Designing a nanobody against an Acidicapsa response regulator

The surface this nanobody covers lies on a response regulator transcription factor from Acidicapsa. It is formed largely by helices, with neighbouring strands and loops, and it mixes nonpolar side chains with polar and charged ones. Nothing here is measured: every structure and every effect on binding is a computed prediction.

Target sequence: MHWKLREVTARIGVVSREPIRLAGLETVFEKIPSIELVNATLHELLADSSLGYIILDLSDHDGWIDMQQMVRSMRPDIRQIVLGPGVGDEMILRSIMAGARAFLHSSSGAFAVRRAVESVIQGTIWAPRRVLSLLADKYLNQQQLATSPATPLSPREKQVLDLIMTARSNREIADELGIEERTVKAYVASLLRKTGAENRVSLSIQKMQESMRSQRAVSGWNSAISNAPWETP

Starting nanobody: EVQLQASGGGLVQAGGSLRLSCAASRSITRIEMNGWYRQAPGKQRELVASIFPDGFLYYPDSVKGRFAISRDNAENTVYLQMNSLKPEDTAVYYCNTVDEDLRMFWGQGTQVTVSS

Predicted starting complex, target first:
């Protein structure tokens, strides 16, 4: 018998020095059985491996990005919902890069915080549209700059590489994958950097040589940084 | 009010060891965490060790097994033992204390240089 008197889909830590804000947050989540707020010290929250999310009330801290980075270093798996100071898009972007999946101004009401939390649980980043655009561009450029021995290829990079092997142009690859040509160009640049190949011809030769080695060997390849292939923060 | 002073840096050959110290000018009550950070030129500052009041320790994979943080409450001093040093450990090292109100106190940095 599966009885659902209470179904919790998310446990969310809350760190705030603002008693009125904390009370407001508790009120707006009080009747939502799928969400459990956990109010404790930062240490206790970071030690609780069952928490997937944390609300950080950082509006009054001078070193608020440093606090986010500390949390991310210790819990790279935890998604941060930041209540921060009034700042421009670049600082909001830095907050997202430091681990935030939502950024709200500290003057935001508890209902707005609730909506941001619900959106983040659904896998969305809650931030201004311009910040989201900047984040996407930065992500693509970061893939172009990534270097490491035996750097794993993402699933999309593998798709692009396979199509390069069939002599498709960047435009043809974009059409086949349903993405923009500029995005294909970014993947090609990332492939050249990760493989050390000078150009597309060299890349094709390298893949052909790796295919020959795979036929002699049984195993695939793994990320040099983590157990999860190519998905590392 | 409270001042942190990091010391013990210097030049060391790869494979060598250094011990960093971080002294506080007085006790900080209700500490949430003590930490060591490093920043190499052109890089973001990164956490390399933390110790919590209950003795829980955290290290990123890049230094785990090589670095050890410890705390001497009687001397208000936090230490970082760094063993098997590599050239990539070259950085300015900073100590940090976080109190229960999430206020961060930073020490002056100390340079660590690991030559090949």
């Amino acid at each position: 018998m599966h009885w659902k008197l209470r179904e919790v889909t998310a446990r969310i830590g809350v760190v705030s020095r603002e008693p009125i804000r904390l009370a407001g947050l508790e009120t707006v989540f009080e009747k939502i059985p799928s969400i459990e707020l956990v109010n404790a010290t930062l240490h206790e929250l970071l030690a609780d491996s069952s928490l997937g999310y944390i609300i950080l009330d950082l509006s009054d801290h001078d070193g608020w990005i440093d606090m986010q980075q500390m949390v991310r270093s210790m819990r790279p798996d935890i998604r941060q919902i930041v209540l921060g100071p009034g700042v421009g898009d670049e600082m909001i972007l830095r907050s997202i890069m430091a681990g935030a999946r939502a950024f709200l101004h500290s003057s935001s009401g508890a209902f707005a915080v609730r909506r941001a939390v619900e959106s983040v649980i659904q896998g969305t980043i809650w931030a201004p549209r311009r910040v989201l655009s900047l984040l996407a561009d930065k992500y693509l450029n970061q893939q172009q700059l990534a270097t490491s021995p035996a750097t794993p290829l993402s699933p999309r990079e593998k798709q692009v590489l396979d199509l390069i092997m069939t002599a498709r142009s960047n435009r043809e690859i974009a059409d086949e994958l349903g993405i923009e040509e500029r995005t294909v160009k970014a993947y090609v640049a990332s492939l050249l950097r990760k493989t050390g190949a000078e150009n597309r011809v060299s890349l094709s030769i390298q893949k052909m040589q790796e295919s020959m080695r795979s036929q002699r060997a049984v195993s695939g390849w793994n990320s040099a940084i983590s157990n999860a292939p190519w998905e590392t923060p | 009010e409270v001042q942190l002073q990091a010391s013990g840096g210097g030049l060391v050959q790869a494979g060598g060891s250094l011990r960093l110290s971080c002294a506080a000018s007085r006790s900080i009550t209700r500490i949430e965490m003590n930490g060591w950070y490093r920043q190499a030129p052109g890089k973001q500052r990164e956490l390399v060790a933390s110790i919590f009041p209950d003795g829980f320790l955290y290290y990123p994979d890049s230094v785990k097994g090589r670095f050890a943080i410890s705390r001497d409450n009687a001397e208000n001093t936090v230490y970082l033992q760094m063993n098997s040093l590599k050239p990539e450990d070259t950085a300015v090292y900073y100590c940090n204390t976080v109190d229960e109100d999430l206020r961060m106190f930073w020490g002056q940095g100390t340079q660590v240089t690991v030559s090949s």

Residues are numbered sequentially along each chain, without an antibody numbering scheme. Each variant is made from, and compared with, the best design so far, called the incumbent.

Variant 1. In the binder's CDR2 loop, Tyr58 rests against the target's Met74. What happens to binding if we go with Tyr58Trp? Prediction: it improves greatly. The tryptophan keeps Met74 and also reaches the target's Ser73. Its larger, flat ring system probably covers more of this helix surface, and flexible methionine side chains settle well against aromatic faces. This variant becomes the incumbent.

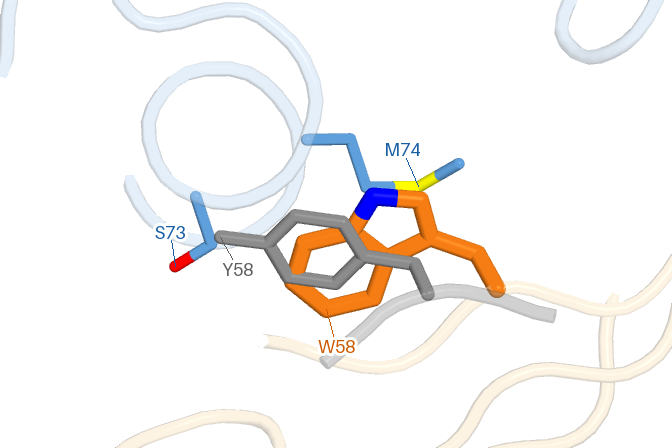
Tyr58Trp beside the target's Ser73 and Met74, with the old side chain in gray, the new one in orange and target residues in blue. Each close-up shows one of several predicted models, with close polar atoms joined by dashes; the text counts only contacts that most of the models share.

Variant 2. Val98, in the binder's CDR3 loop, touches the target's Met67. Is the interaction likely to be reinforced by Val98Ile? Prediction: no, it is likely left as is. Isoleucine meets the same methionine and finds no new partner, so its extra carbon seems to add little. The incumbent stays.

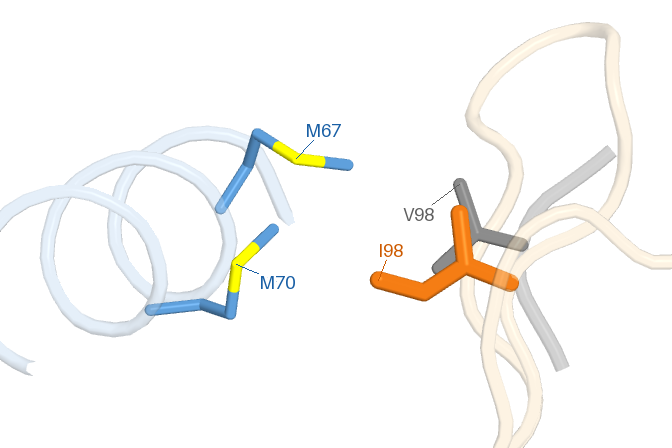
Val98Ile with the target's Met67 and Met70.

Variant 3. The binder's Glu32, in CDR1, lies against the target's Leu42 and hydrogen-bonds to the backbone of Leu42 and His43. Its Phe56, in CDR2, leans on His43. Does Glu32Trp/Phe56Thr make the association less stable? Prediction: yes, it becomes less stable. Trp32 contacts the target's Leu42, His43 and Met70 without the hydrogen bonds, and Thr56 still touches His43. The binder shifts, parting its Val98 from the target's Met67 and its Leu102 from Val15. Added bulk, lost hydrogen bonds or the missing ring at 56 could be responsible, and the paired edits cannot be separated. Neither is kept.

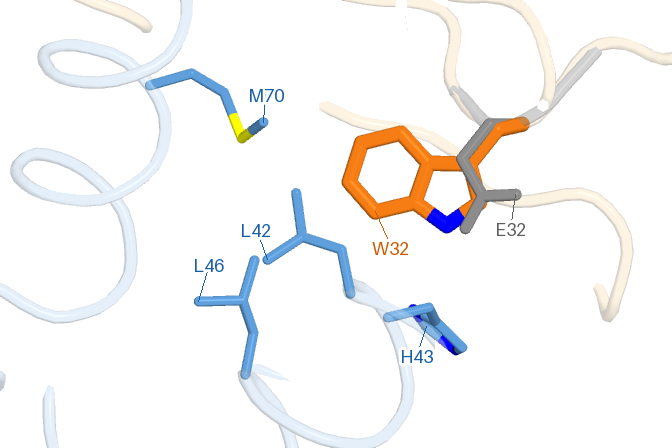
Glu32Trp near the target's Leu42, His43, Leu46 and Met70, with the old binder laid onto the new pose.

Variant 4. In CDR3, the binder's Val98 touches the target's Met67, and its Met104 lies across Asp66 and Met67. Is the Val98Leu/Met104Phe variant a weaker or stronger partner for the target? Prediction: stronger, it appears. Both new side chains keep their predecessors' partners. Elsewhere, the binder's Glu32 trades its hydrogen bonds to the target backbone for a salt bridge with Arg17, its Asp54 meets the target's His43, and its Trp106 hydrogen-bonds to the target's Asp66. A snugger nonpolar fit around Met67 may explain the gain, though neither edit can be credited alone. Both enter the incumbent.

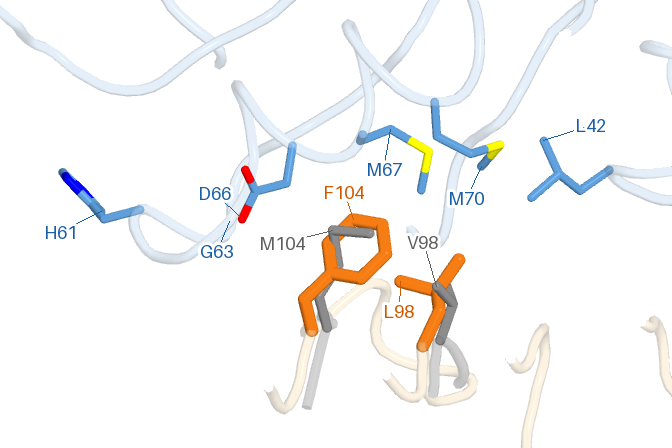
Val98Leu/Met104Phe with target residues including Asp66, Met67 and Met70.

Variant 5. The binder's Glu32 now pairs with the target's Arg17 and touches Leu42, while its Glu100, in CDR3, hydrogen-bonds to Arg17 through the backbone. What does Glu32Thr/Glu100Pro do to affinity? Prediction: nothing meaningful; it holds steady. Thr32 keeps only Leu42, and Pro100 has no lasting target contact. However, the binder's Asp101 moves against Arg17 and forms its own salt bridge, which may make up for the losses. The incumbent is unchanged.

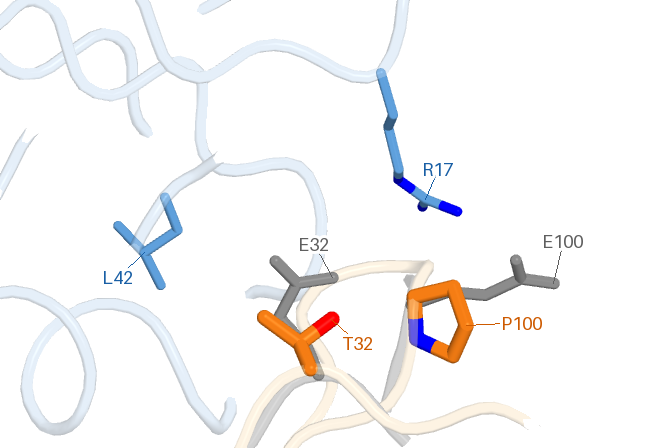
Glu32Thr/Glu100Pro with the target's Arg17 and Leu42.

Variant 6. The binder's Phe56 sits against the target's His43 and Ala47. What happens to binding with Phe56Tyr? Prediction: it is roughly unchanged. Tyrosine offers the same six-membered ring to the same residues, and its hydroxyl gains no evident partner. Phe56 stays.

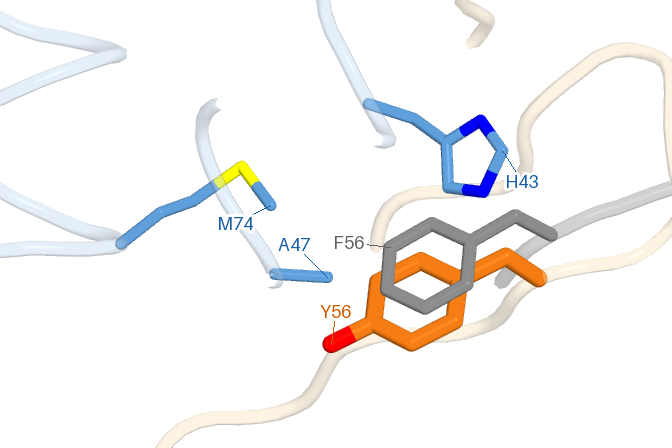
Phe56Tyr with the target's His43, Ala47 and Met74.

Variant 7. Arg103, in the binder's CDR3, has no consistent contact with the target. Is the interaction likely to be reinforced by Arg103Leu? Prediction: no, it is probably much the same. Leucine does reach His61 in a target loop, but this contact may be too peripheral to matter. The edit is not carried forward.

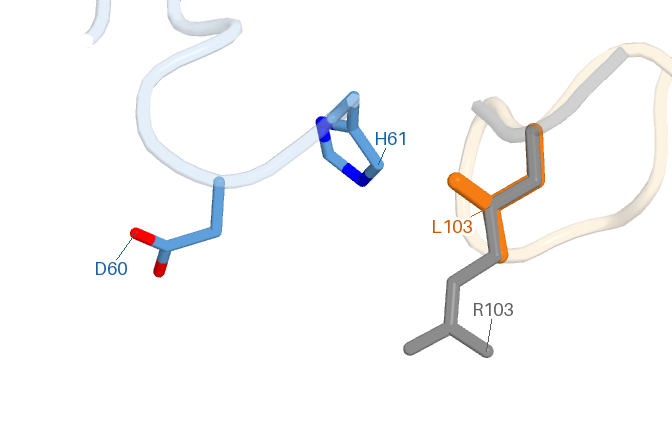
Arg103Leu near the target's Asp60 and His61.

Variant 8. The binder's Met33, in CDR1, rests on the target's Met70. Does Met33Leu make the association less stable? Prediction: no, it becomes more stable. Leucine keeps Met70 while the binder settles into a different position, where its Phe52 reaches the target's Leu46 and the backbone of its Asp101 hydrogen-bonds to the target's His61. The shorter, branched side chain may let the surrounding loops seat better. This variant is the new incumbent.

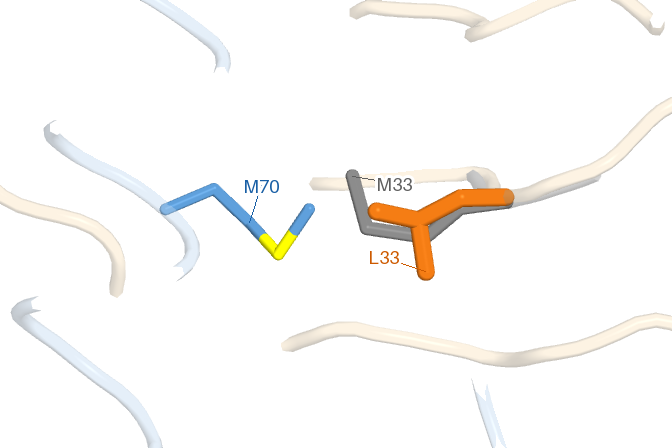
Met33Leu beside the target's Met70, with the old binder laid onto the new pose.

Variant 9. The binder's Phe104 covers the target's Asp66 and Met67. Is the Phe104Asn variant a weaker or stronger partner? Prediction: much weaker, it appears. Asparagine leaves both residues and hydrogen-bonds to the target's His61. The binder moves, and although its Glu32 gains the target's Leu42, its Phe52 loses Leu46 and its Leu102 loses Arg17. A small polar group seems a poor replacement for broad nonpolar cover on this helix. Phe104 is retained.

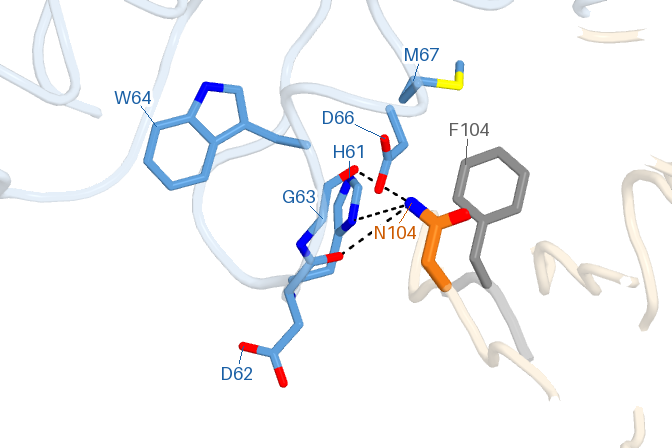
Phe104Asn with target residues including His61, Asp66 and Met67.

Variant 10. Leu102, in the binder's CDR3, nestles among the target's Val15, Arg17 and Met67. What does Leu102Tyr do to affinity? Prediction: it stays about level. Tyrosine touches the same residues, suggesting that this site has room for a ring but does not reward it. The incumbent keeps leucine.

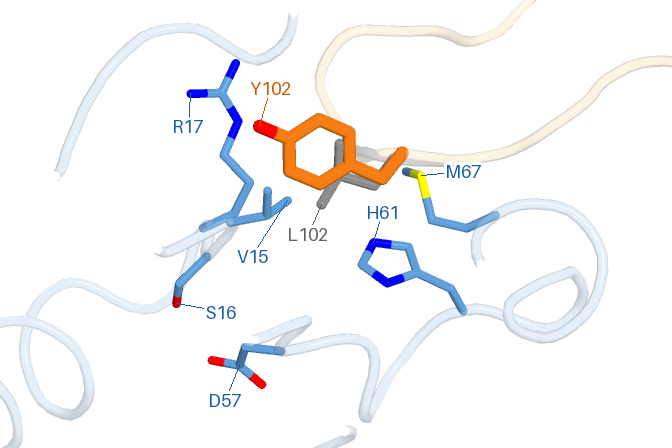
Leu102Tyr with target residues including Val15, Arg17 and Met67.

Variant 11. In the current incumbent, the binder's Phe56 lies against the target's His43. What happens to binding if we choose Phe56Leu? Prediction: it gets weaker. Leucine makes no sustained target contact, and the binder shifts. Its Leu98 gains the target's Met70, but its Phe52 loses Leu42 and Leu46, and its Glu32 loses the salt bridge to Arg17. Since tyrosine is tolerated here, a flat ring against His43 probably matters more than nonpolar character alone. The edit is dropped.

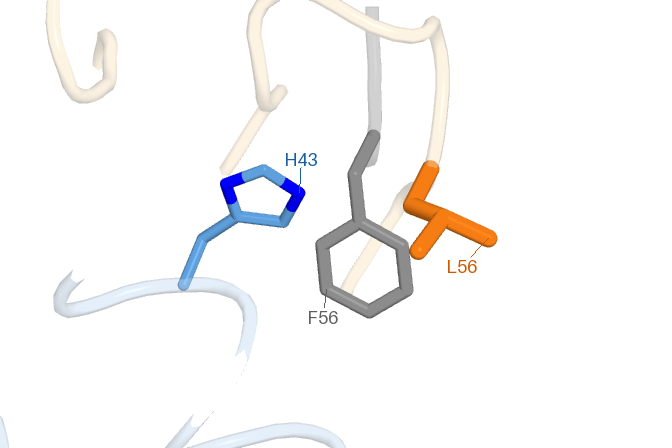
Phe56Leu beside the target's His43.

Variant 12. Phe52, in the binder's CDR2, spans the target's Leu42, His43, Leu46 and Met74. Is the interaction likely to be reinforced by Phe52Val? Prediction: no, it is likely undermined severely. Valine touches only His43. As the binder repositions, its Asp54 lets go of His43, its Pro53 comes against that residue, and its Glu32 abandons the target's Arg17 to hydrogen-bond with His43. Valine is presumably too short to bridge the nonpolar surface between the target's helices. Phe52 stays.

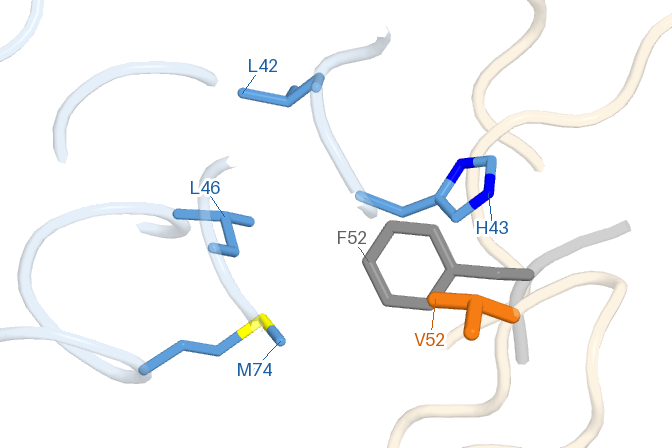
Phe52Val with the target's Leu42, His43, Leu46 and Met74.

Variant 13. The binder's Trp58 covers the target's Ser73 and Met74. Does Trp58Phe make the association less stable? Prediction: yes, far less stable. Phenylalanine holds only Met74, as the original tyrosine did. The binder's Glu32 also loses its salt bridge to the target's Arg17, and its Phe52 loses Leu46. With both single-ring residues faring much worse than tryptophan, the reach of the fused rings looks important. The incumbent keeps Trp58.

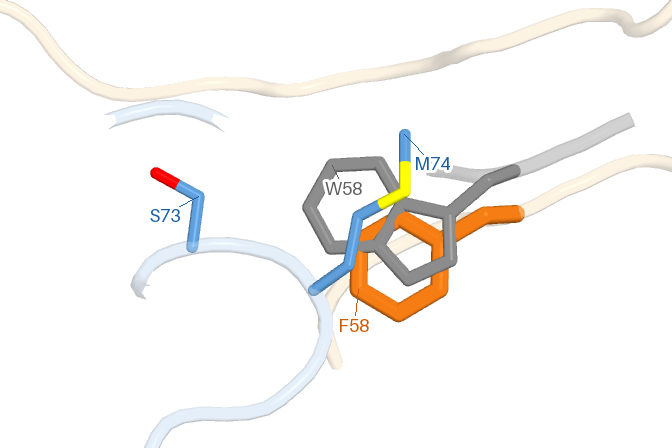
Trp58Phe with the target's Ser73 and Met74.

Variant 14. Consider again the binder's Phe104, which lies over the target's Asp66 and Met67. Is the Phe104Pro variant a weaker or stronger partner? Prediction: apparently far weaker. Proline touches the target's Gly63 instead, the binder shifts, and its Leu102 comes away from the target's Arg17. Like asparagine, proline probably lacks the length to cover Met67, and its rigid backbone may also distort CDR3. The edit is set aside.

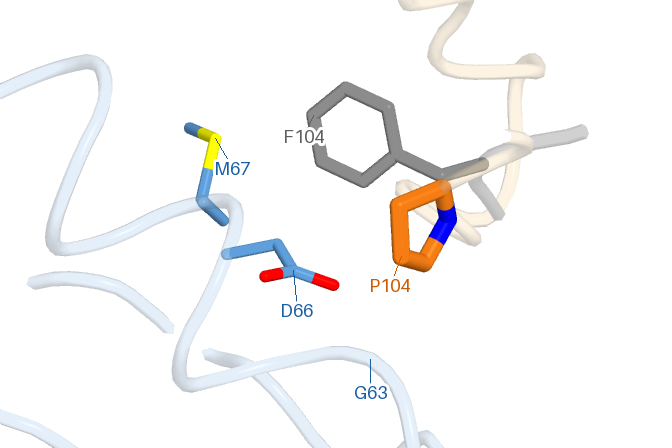
Phe104Pro with the target's Gly63, Asp66 and Met67.

Variant 15. The binder's Glu100 hydrogen-bonds through its backbone to the target's Arg17. What does Glu100Lys do to affinity? Prediction: it lowers it. Lysine has no stable target contact. The binder's Glu32 and Leu102 both lose Arg17, although Glu32 picks up the target's Leu42. The earlier variant with uncharged proline here held level, albeit alongside another edit, so the likelier problem is a positive charge placed near the arginine. Glu100 remains.

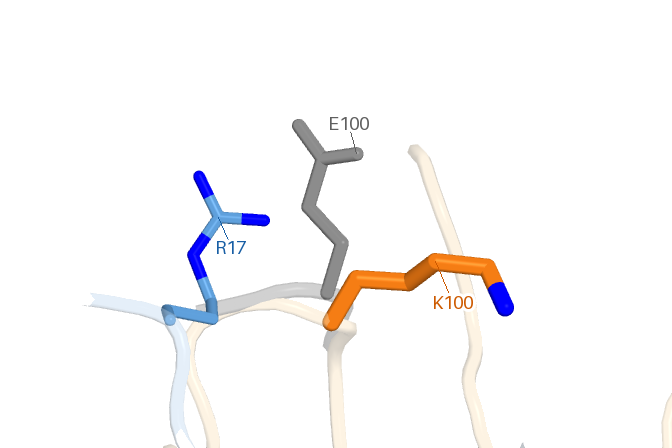
Glu100Lys near the target's Arg17.

Variant 16. The binder's Phe56 rests on the target's His43. What happens to binding with Phe56His? Prediction: it weakens. The new histidine only grazes His43, and the binder shifts. Its Leu102 gains a backbone hydrogen bond to the target's His61, but its Glu32 loses the Arg17 salt bridge, its Phe52 loses Leu42, and its Asp54 no longer lies against His43. A smaller, more polar ring seems unable to do the job of phenylalanine or tyrosine. The incumbent stands.

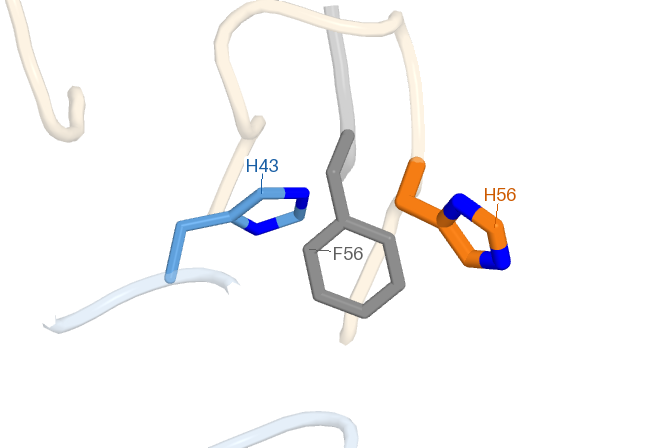
Phe56His beside the target's His43.

The best design overall is variant 8, which carries Met33Leu/Tyr58Trp/Val98Leu/Met104Phe. It is predicted to bind far better than the starting nanobody, and its interface is modelled with confidence.

Final sequence: EVQLQASGGGLVQAGGSLRLSCAASRSITRIELNGWYRQAPGKQRELVASIFPDGFLWYPDSVKGRFAISRDNAENTVYLQMNSLKPEDTAVYYCNTLDEDLRFFWGQGTQVTVSS

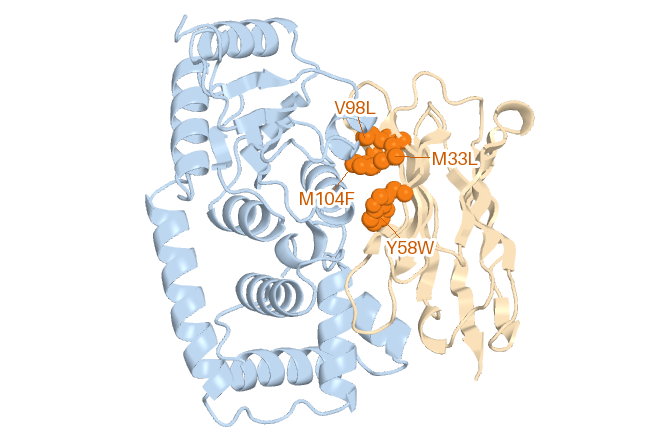
The whole final complex, with the target in pale blue, the binder in pale orange and the side chains that differ from the start as orange spheres.

For this target, the predictions favor broad aromatic cover of the helices. Binder positions 52, 58 and 104 matter most: phenylalanine at 52 across the target's Leu42, His43, Leu46 and Met74, tryptophan at 58 over Ser73 and Met74, and phenylalanine at 104 over Asp66 and Met67. They also favor phenylalanine or tyrosine at binder position 56 against the target's His43, and leucine at 33 against Met70. Leucine at 98 suits the target's Met67, though its benefit is seen only together with Phe104. Binder position 102 accepts leucine or tyrosine, and 103 accepts arginine or leucine.

Around this core, the modelled designs favor an acidic partner for the target's Arg17, supplied by the binder's Glu32 or, in one variant, Asp101. The predictions argue against a small side chain at binder position 52, a single ring at 58, asparagine or proline at 104, leucine or histidine at 56, and a positive charge at 100.